Researcher: How does a small helical binder hold on to a long helical surface where exposed hydrophobic side chains lie among polar and charged ones? The target is a BAR domain-containing protein from Macrostomum lignano, and the binder is an 88-residue minibinder.

Target sequence: MEAKRKTTVSKAIKRTEEAKLEALKTFNQMIEDGNLAVNEFNLCARQCVEGKTDMQSVESQFLKAQSILLQHTDSMNEAALRFSNGASDLNP

Starting binder: MDEETRERLRRLRIAAARPLLDELGIVEALASSPSPADPDPEPSPEDRALIEGYRERLRDATEEEVEEVWDEVQEAIRRARRRALRRA

The two are predicted to dock like this:
Amino acid sequence: MEAKRKTTVSKAIKRTEEAKLEALKTFNQMIEDGNLAVNEFNLCARQCVEGKTDMQSVESQFLKAQSILLQHTDSMNEAALRFSNGASDLNP
Amino acid sequence: MDEETRERLRRLRIAAARPLLDELGIVEALASSPSPADPDPEPSPEDRALIEGYRERLRDATEEEVEEVWDEVQEAIRRARRRALRRA
């Protein structure tokens, strides 16, 4: 009885840790995509300061980076909320 | 580069930093939470103060200050990610 109860608790702890790891993997990919977009914007901005590109190009890259970061932030909030709802199922 | 263009560029970089600070807040909350399943993941008081400090620095930032804040926020995100991964 005690061994089965202990095993059940251990499985629940493992599932929570796996959910956290999966969320972190998803967030890591979103962070990498956001970092790439931010770096392209900053490179374009630096090229504009050096006279190698124009403000129209910088503004285009800004809108792209902003869109990606806002979608990224919304996705991270939604993913965190989903994991919160899923965890409540472990303890009905 | 003329002053009007420099000012527009500064404003754009400040505008792009806002969603980046939102991302920092989410990552810090995750790193501080004992689990992603925490129903109320929030940054620690120290992390909230850090994020507010970045907002204050951006309010009247020069071109150089915007660059500094940008680099610091990206590094803060990387550190918070490493902390969250270690706790998993």

Modeller: It has to cover the greasy patches while leaving buried polar groups with partners. The starting design lays its first helix along the target, from Met55 past Phe62 to Phe27, with its third helix alongside. All the structures here are computed, and every verdict on binding comes from assessing those models, with nothing measured. Each variant is compared with the template, the best design up to that point.

Researcher: What happens with R8G and I77A?

Modeller: The pair is expected to reduce affinity. In the template, the binder's Arg8 lies against the target's Met55 and forms a salt bridge with Glu59, while binder Ile77 rests on target Ile31. The mutations strip away those side chains, and glycine may also loosen the first helix. The variant has no reliable docked position, so neither mutation can be singled out.

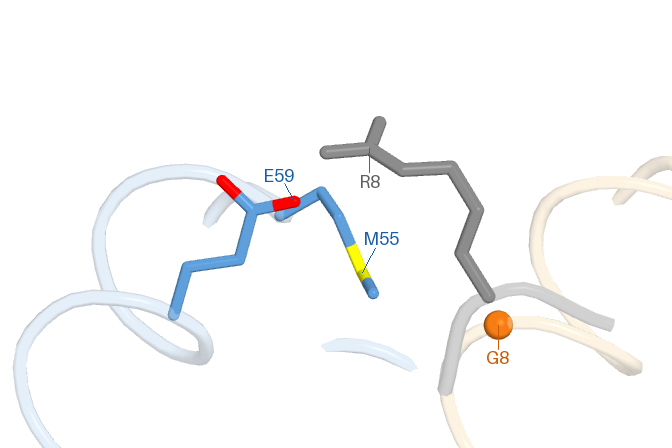
R8G near the target's Met55 and Glu59, with the old side chain in gray, the new in orange and target residues in blue. Only one of the repeated predictions is pictured each time, with dashes for its possible hydrogen bonds; the text goes by what most predictions agree on, which may be fewer bonds.

Researcher: And R13K with E23K?

Modeller: Predicted affinity stays about level. The binder's Lys13 keeps arginine's contact with target Phe41 and its hydrogen bond to Asn42, without the close approach to the like-charged Arg46. Binder position 23 trades a hydrogen bond to the target's His72 for one to the backbone of Ile31, and touches Ile31 and Met76. The template is unchanged.

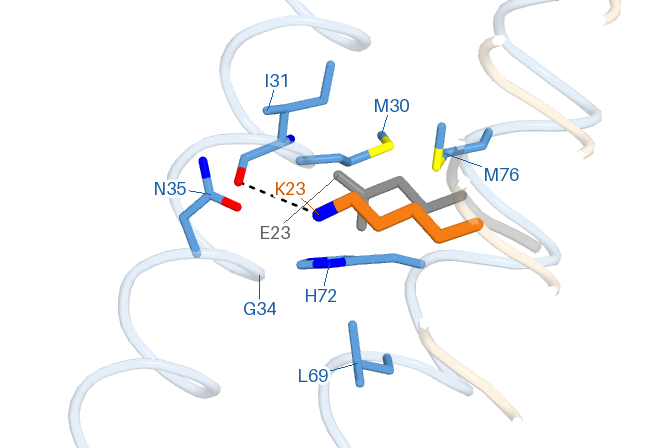
E23K among the target's Met30, Ile31, His72 and Met76.

Researcher: What about L12Y and D22A?

Modeller: Lower affinity is expected, and the variant is dropped. The binder's Leu12 sits against the target's Glu59 and Phe62, whereas binder Asp22 only grazes target Thr73. No trustworthy pose emerges after the change, so the contacts cannot say whether the bulkier ring, the lost carboxylate or their combination is responsible.

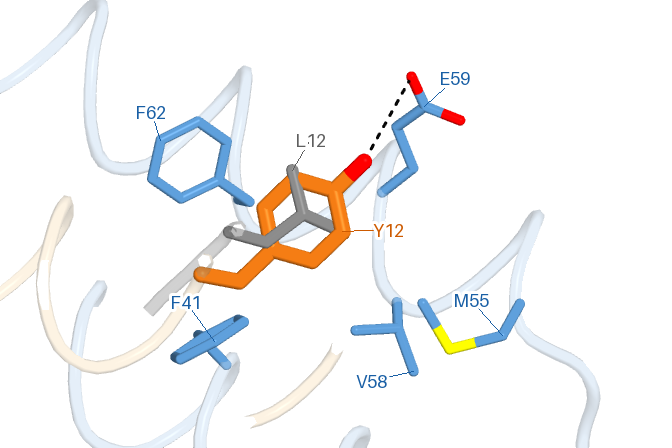
L12Y beside the target's Phe41, Met55, Glu59 and Phe62.

Researcher: How do L9I and A16I fare?

Modeller: Together they are expected to enhance affinity, and this variant becomes the template. In the first helix, binder position 9 keeps the target's Met55 and shifts from Ala45 to Cys48. Binder Ala16 reaches only target Phe62, but Ile16 extends to Ala65, Gln66 and Leu69 as well. Filling that largely hydrophobic space is a plausible reason for the gain, though the two mutations are not separated.

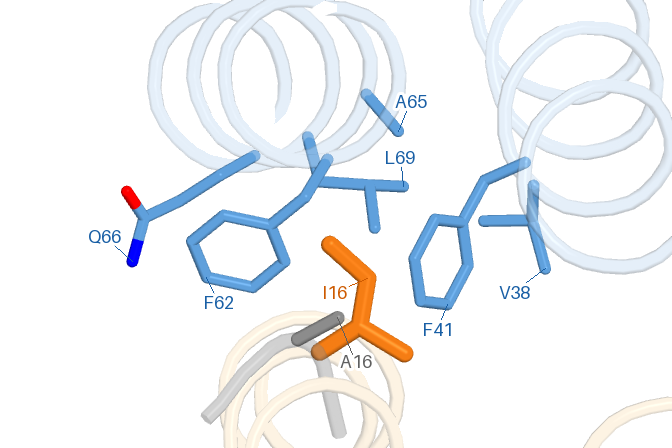
A16I with the target's Phe62, Ala65, Gln66 and Leu69.

Researcher: What do E23R and A84L do?

Modeller: They are also expected to enhance affinity, and both are carried forward. The binder's Glu23 makes only glancing contacts in this template. Arg23 lies along target Met76 and hydrogen-bonds to the backbone of Met30, which suits a long side chain with a donor at its tip. In the third helix, binder Ala84 touches the target's Leu24, while Leu84 meets Phe27. Either could contribute, and the earlier lysine variant suggests that a positive charge at 23 is no guarantee.

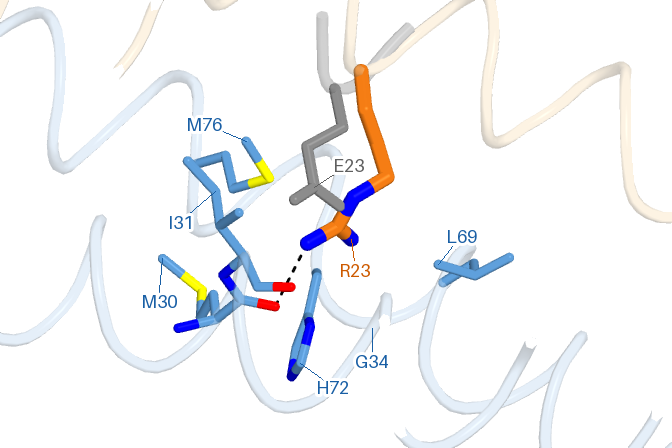
E23R near the target's Met30, His72 and Met76.

Researcher: What comes of A15G with R78Y?

Modeller: No real change in affinity is predicted, so the template stays. The binder's Tyr78 lies against target Ile31, Glu32 and Asn35 and hydrogen-bonds to the latter two, where arginine merely brushes Asn35. Binder Gln74 and Leu85 gain contacts too. However, binder Gly15 nearly loses touch with target Phe62, and binder Arg81 loses its hydrogen bond to target Asn28. The gains and losses may cancel.

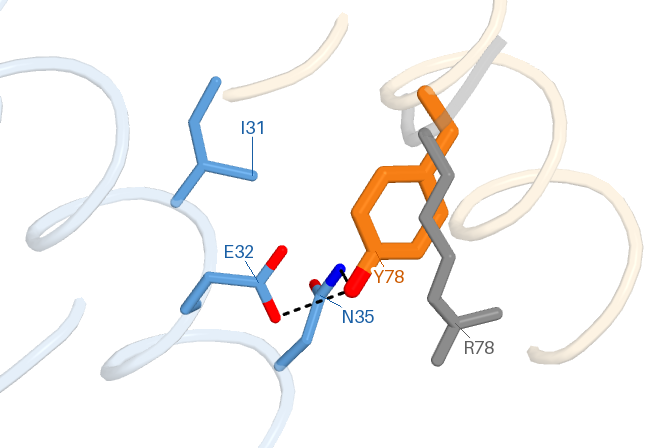
R78Y beside the target's Ile31, Glu32 and Asn35.

Researcher: And A37R with R78F?

Modeller: Expected affinity hardly moves. Arg37, in the binder's loop, just skims the target's Ser88, where alanine has no lasting contact. Binder Phe78 finds no stable partner, and binder Leu30 slips off target Phe27. Neither larger side chain adds much surface to the interface, and neither is kept.

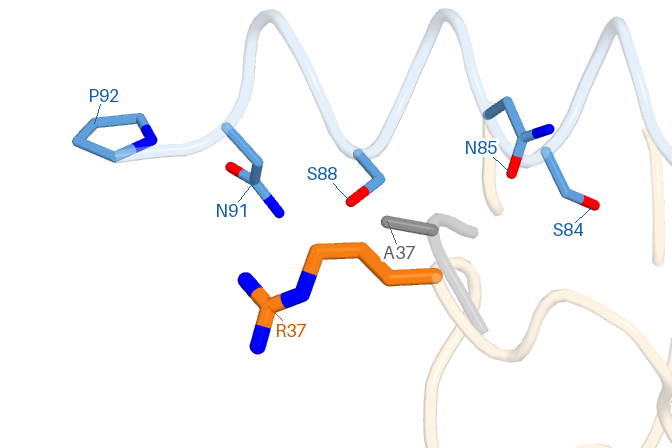
A37R near the target's Ser84, Asn85 and Ser88.

Researcher: What about P19L and E67D?

Modeller: This pair is expected to enhance affinity greatly, making it the new template. The binder's Pro19 touches target Leu69, whereas Leu19 spreads across Gln66, Leu69 and Leu70. Removing a proline also restores a backbone hydrogen-bond donor within the first helix. Further along, binder Ile26, Leu30 and Leu85 gain the target's Phe27, Phe83 and Leu24, respectively. Binder Asp67, meanwhile, gives up glutamate's salt bridge to target Arg46. I infer that leucine drives the gain by seating the helix better, but no variant isolates it.

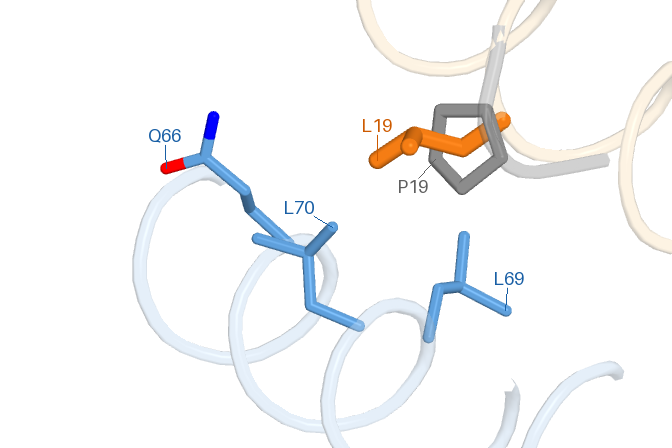
P19L against the target's Gln66, Leu69 and Leu70.

Researcher: What does L12K do alone?

Modeller: It leaves predicted affinity much as it is. The binder's Lys12 retains leucine's contacts with target Phe41 and Phe62, presumably through its hydrocarbon stem, and adds Met55 and a salt bridge to Glu59. Elsewhere, binder Ile26 loses target Phe27 and binder Arg81 loses its hydrogen bond to target Asn28. A new salt bridge need not bring a net benefit, and Leu12 stays.

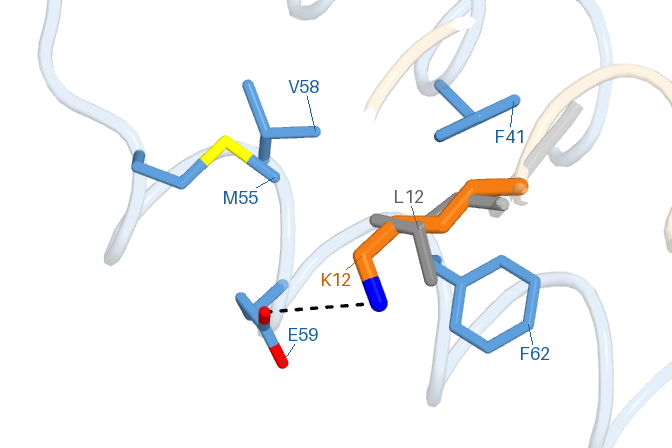
L12K with the target's Phe41, Met55, Glu59 and Phe62.

Researcher: And D38S?

Modeller: Affinity is expected to hold steady. The binder's Asp38 is a loop residue that scarcely reaches target Ser84, and serine makes no consistent contact, so there is little interface to alter. The template stands.

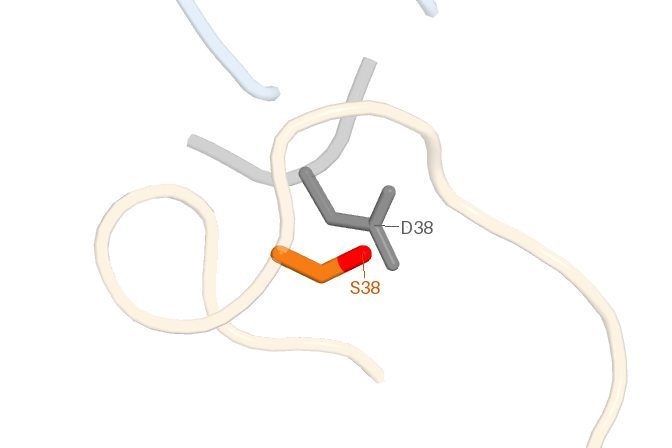
D38S, with no target residue close enough to be drawn.

Researcher: How about L12I with L30V?

Modeller: The predicted affinity matches the template's closely, and neither is adopted. Binder Ile12 still meets the target's Phe41 and Phe62, and binder Val30 still meets Phe27, Ala80 and Phe83. Binder Leu85 picks up target Asn28. Both patches appear to accept a differently branched hydrophobic side chain.

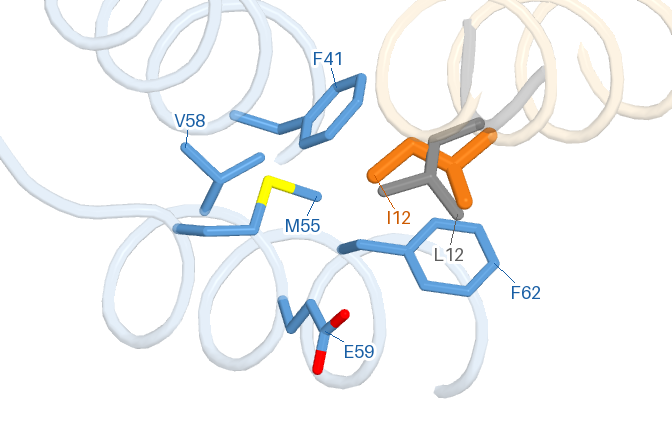
L12I beside the target's Phe41 and Phe62.

Researcher: What follows from P36A and A88I?

Modeller: Little difference in affinity is expected. Binder position 36 stays on the fringe, near the target's Ser84, with either residue. At the binder's C-terminus, Ile88 settles on target Leu24, which alanine only grazes. A contact at a probably mobile chain end may be worth little, and the template remains.

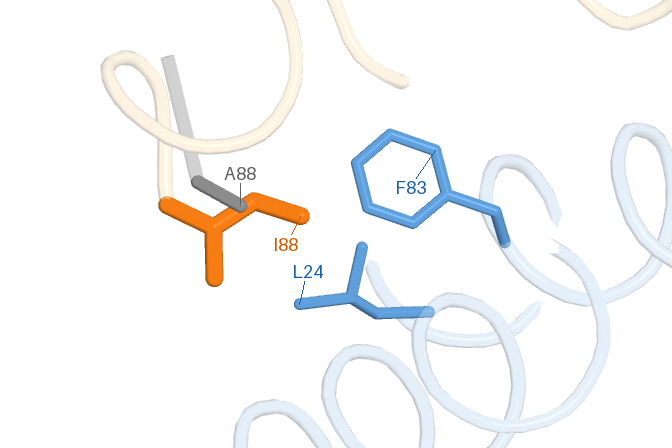
A88I near the target's Leu24 and Phe83.

Researcher: And L20E with R81K?

Modeller: These come out roughly neutral for predicted affinity and are not kept. Binder Glu20 touches target Val38 as leucine does. Binder Lys81 preserves arginine's hydrogen bond to the target's Asn28, contact with Ile31 and salt bridge to Glu32. The binder's Arg23 moves its hydrogen bonding from the backbone of target Met30 to that of Ile31 and to Asn35, while binder Ile26 and Val27 lose target Phe27.

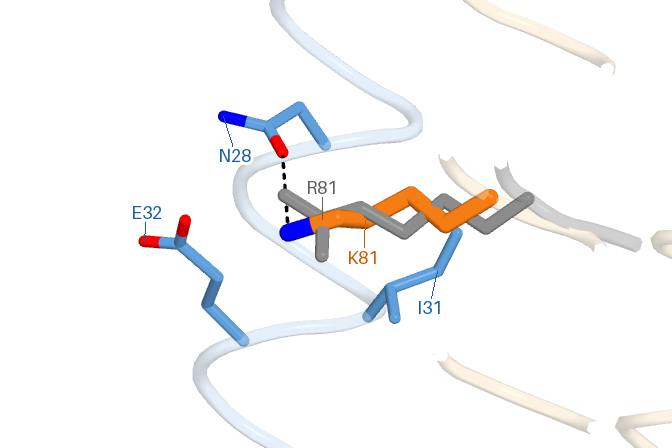
R81K with the target's Asn28, Ile31 and Glu32.

Researcher: What happens when L12Y is paired with L30I?

Modeller: Affinity is predicted to be essentially unchanged, so the template holds. The binder's Tyr12 keeps target Phe41 and Phe62 and adds Met55, Val58 and Glu59, while binder Ile30 has the same partners as leucine. Tyrosine therefore can fit here. The earlier setback may reflect D22A or the different template.

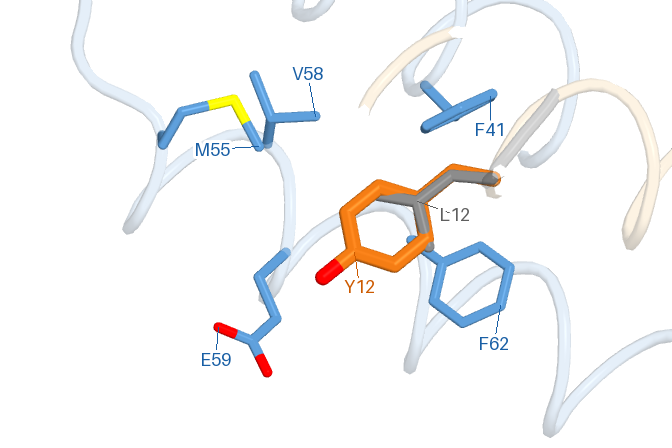
L12Y among the target's Phe41, Met55, Val58, Glu59 and Phe62.

Researcher: What about L30A by itself?

Modeller: It is expected to enhance affinity, and it enters the template. Binder Ala30 still touches the target's Phe27 and Phe83 but no longer Ala80, and binder Ile16 loses target Leu69. The contacts do not explain the gain. Perhaps a methyl group lets the helix sit more comfortably against the rings, or suits the helix better than the branched valine and isoleucine, whose paired variants show no advantage.

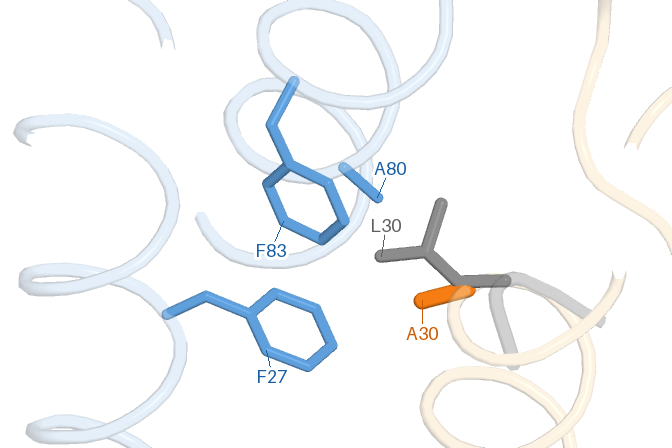
L30A facing the target's Phe27, Ala80 and Phe83.

Researcher: And A15L with P34G?

Modeller: No appreciable shift in affinity is expected, and neither is retained. Binder Leu15 touches target Phe62 just as alanine does, and binder Ile16 gains target Gln66. In the binder's loop, Gly34 drops proline's faint contact with target Ser84. The extra bulk at 15 finds no new partner.

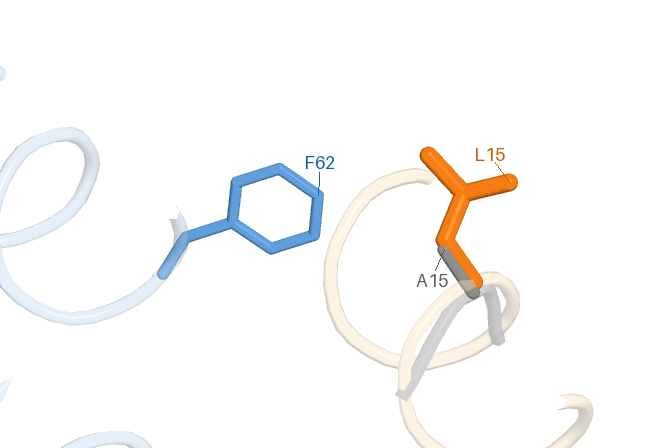
A15L beside the target's Phe62.

Researcher: Which design is best overall?

Modeller: The template carrying L9I, A16I, P19L, E23R, L30A, E67D and A84L. Its interface is modelled with confidence, and its predicted affinity is far above that of the starting design.

Final binder: MDEETRERIRRLRIAIARLLLDRLGIVEAAASSPSPADPDPEPSPEDRALIEGYRERLRDATEEEVDEVWDEVQEAIRRARRRLLRRA

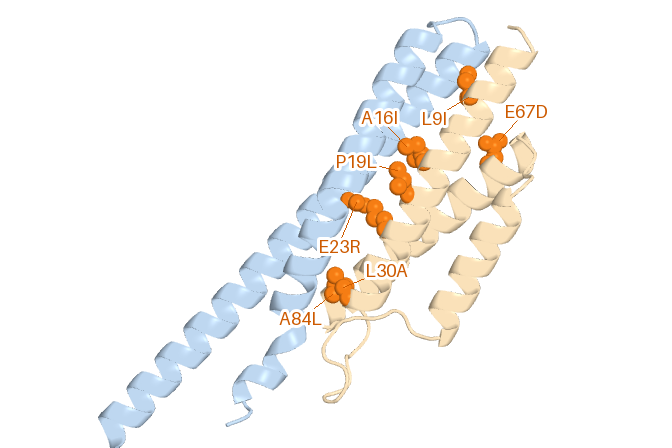
The whole final complex, with the target pale blue, the binder pale orange and side chains that differ from the start as orange spheres.

Researcher: So what does this target want from a binder?

Modeller: The predictions favor a hydrophobic stripe along the binder's first helix. Ile9 meets the target's Cys48 and Met55, Ile16 its Phe41 and Phe62, and Leu19 its Leu69 and Leu70. Binder Ile26, Val27 and a small Ala30 gather around target Phe27. From the third helix, Trp70 covers the target's Val38 and Phe41, and Leu84 its Leu24, Phe27 and Phe83. Binder position 12 tolerates aliphatic, aromatic or long charged side chains.

The favored polar residues combine a long stem with a donor tip: binder Arg8 for target Glu59, Arg13 for Asn42, Arg23 for the Met30 backbone and His72, and Arg81 for Asn28 and Glu32. Lysine appears acceptable at 13 and 81.

The models argue against stripping binder positions 8 and 77 together, and probably against proline at 19 or a bulky residue at 30. Changes in the loop around 34 to 38, or added contacts at 78 and 88, bring no clear predicted benefit in the variants tried.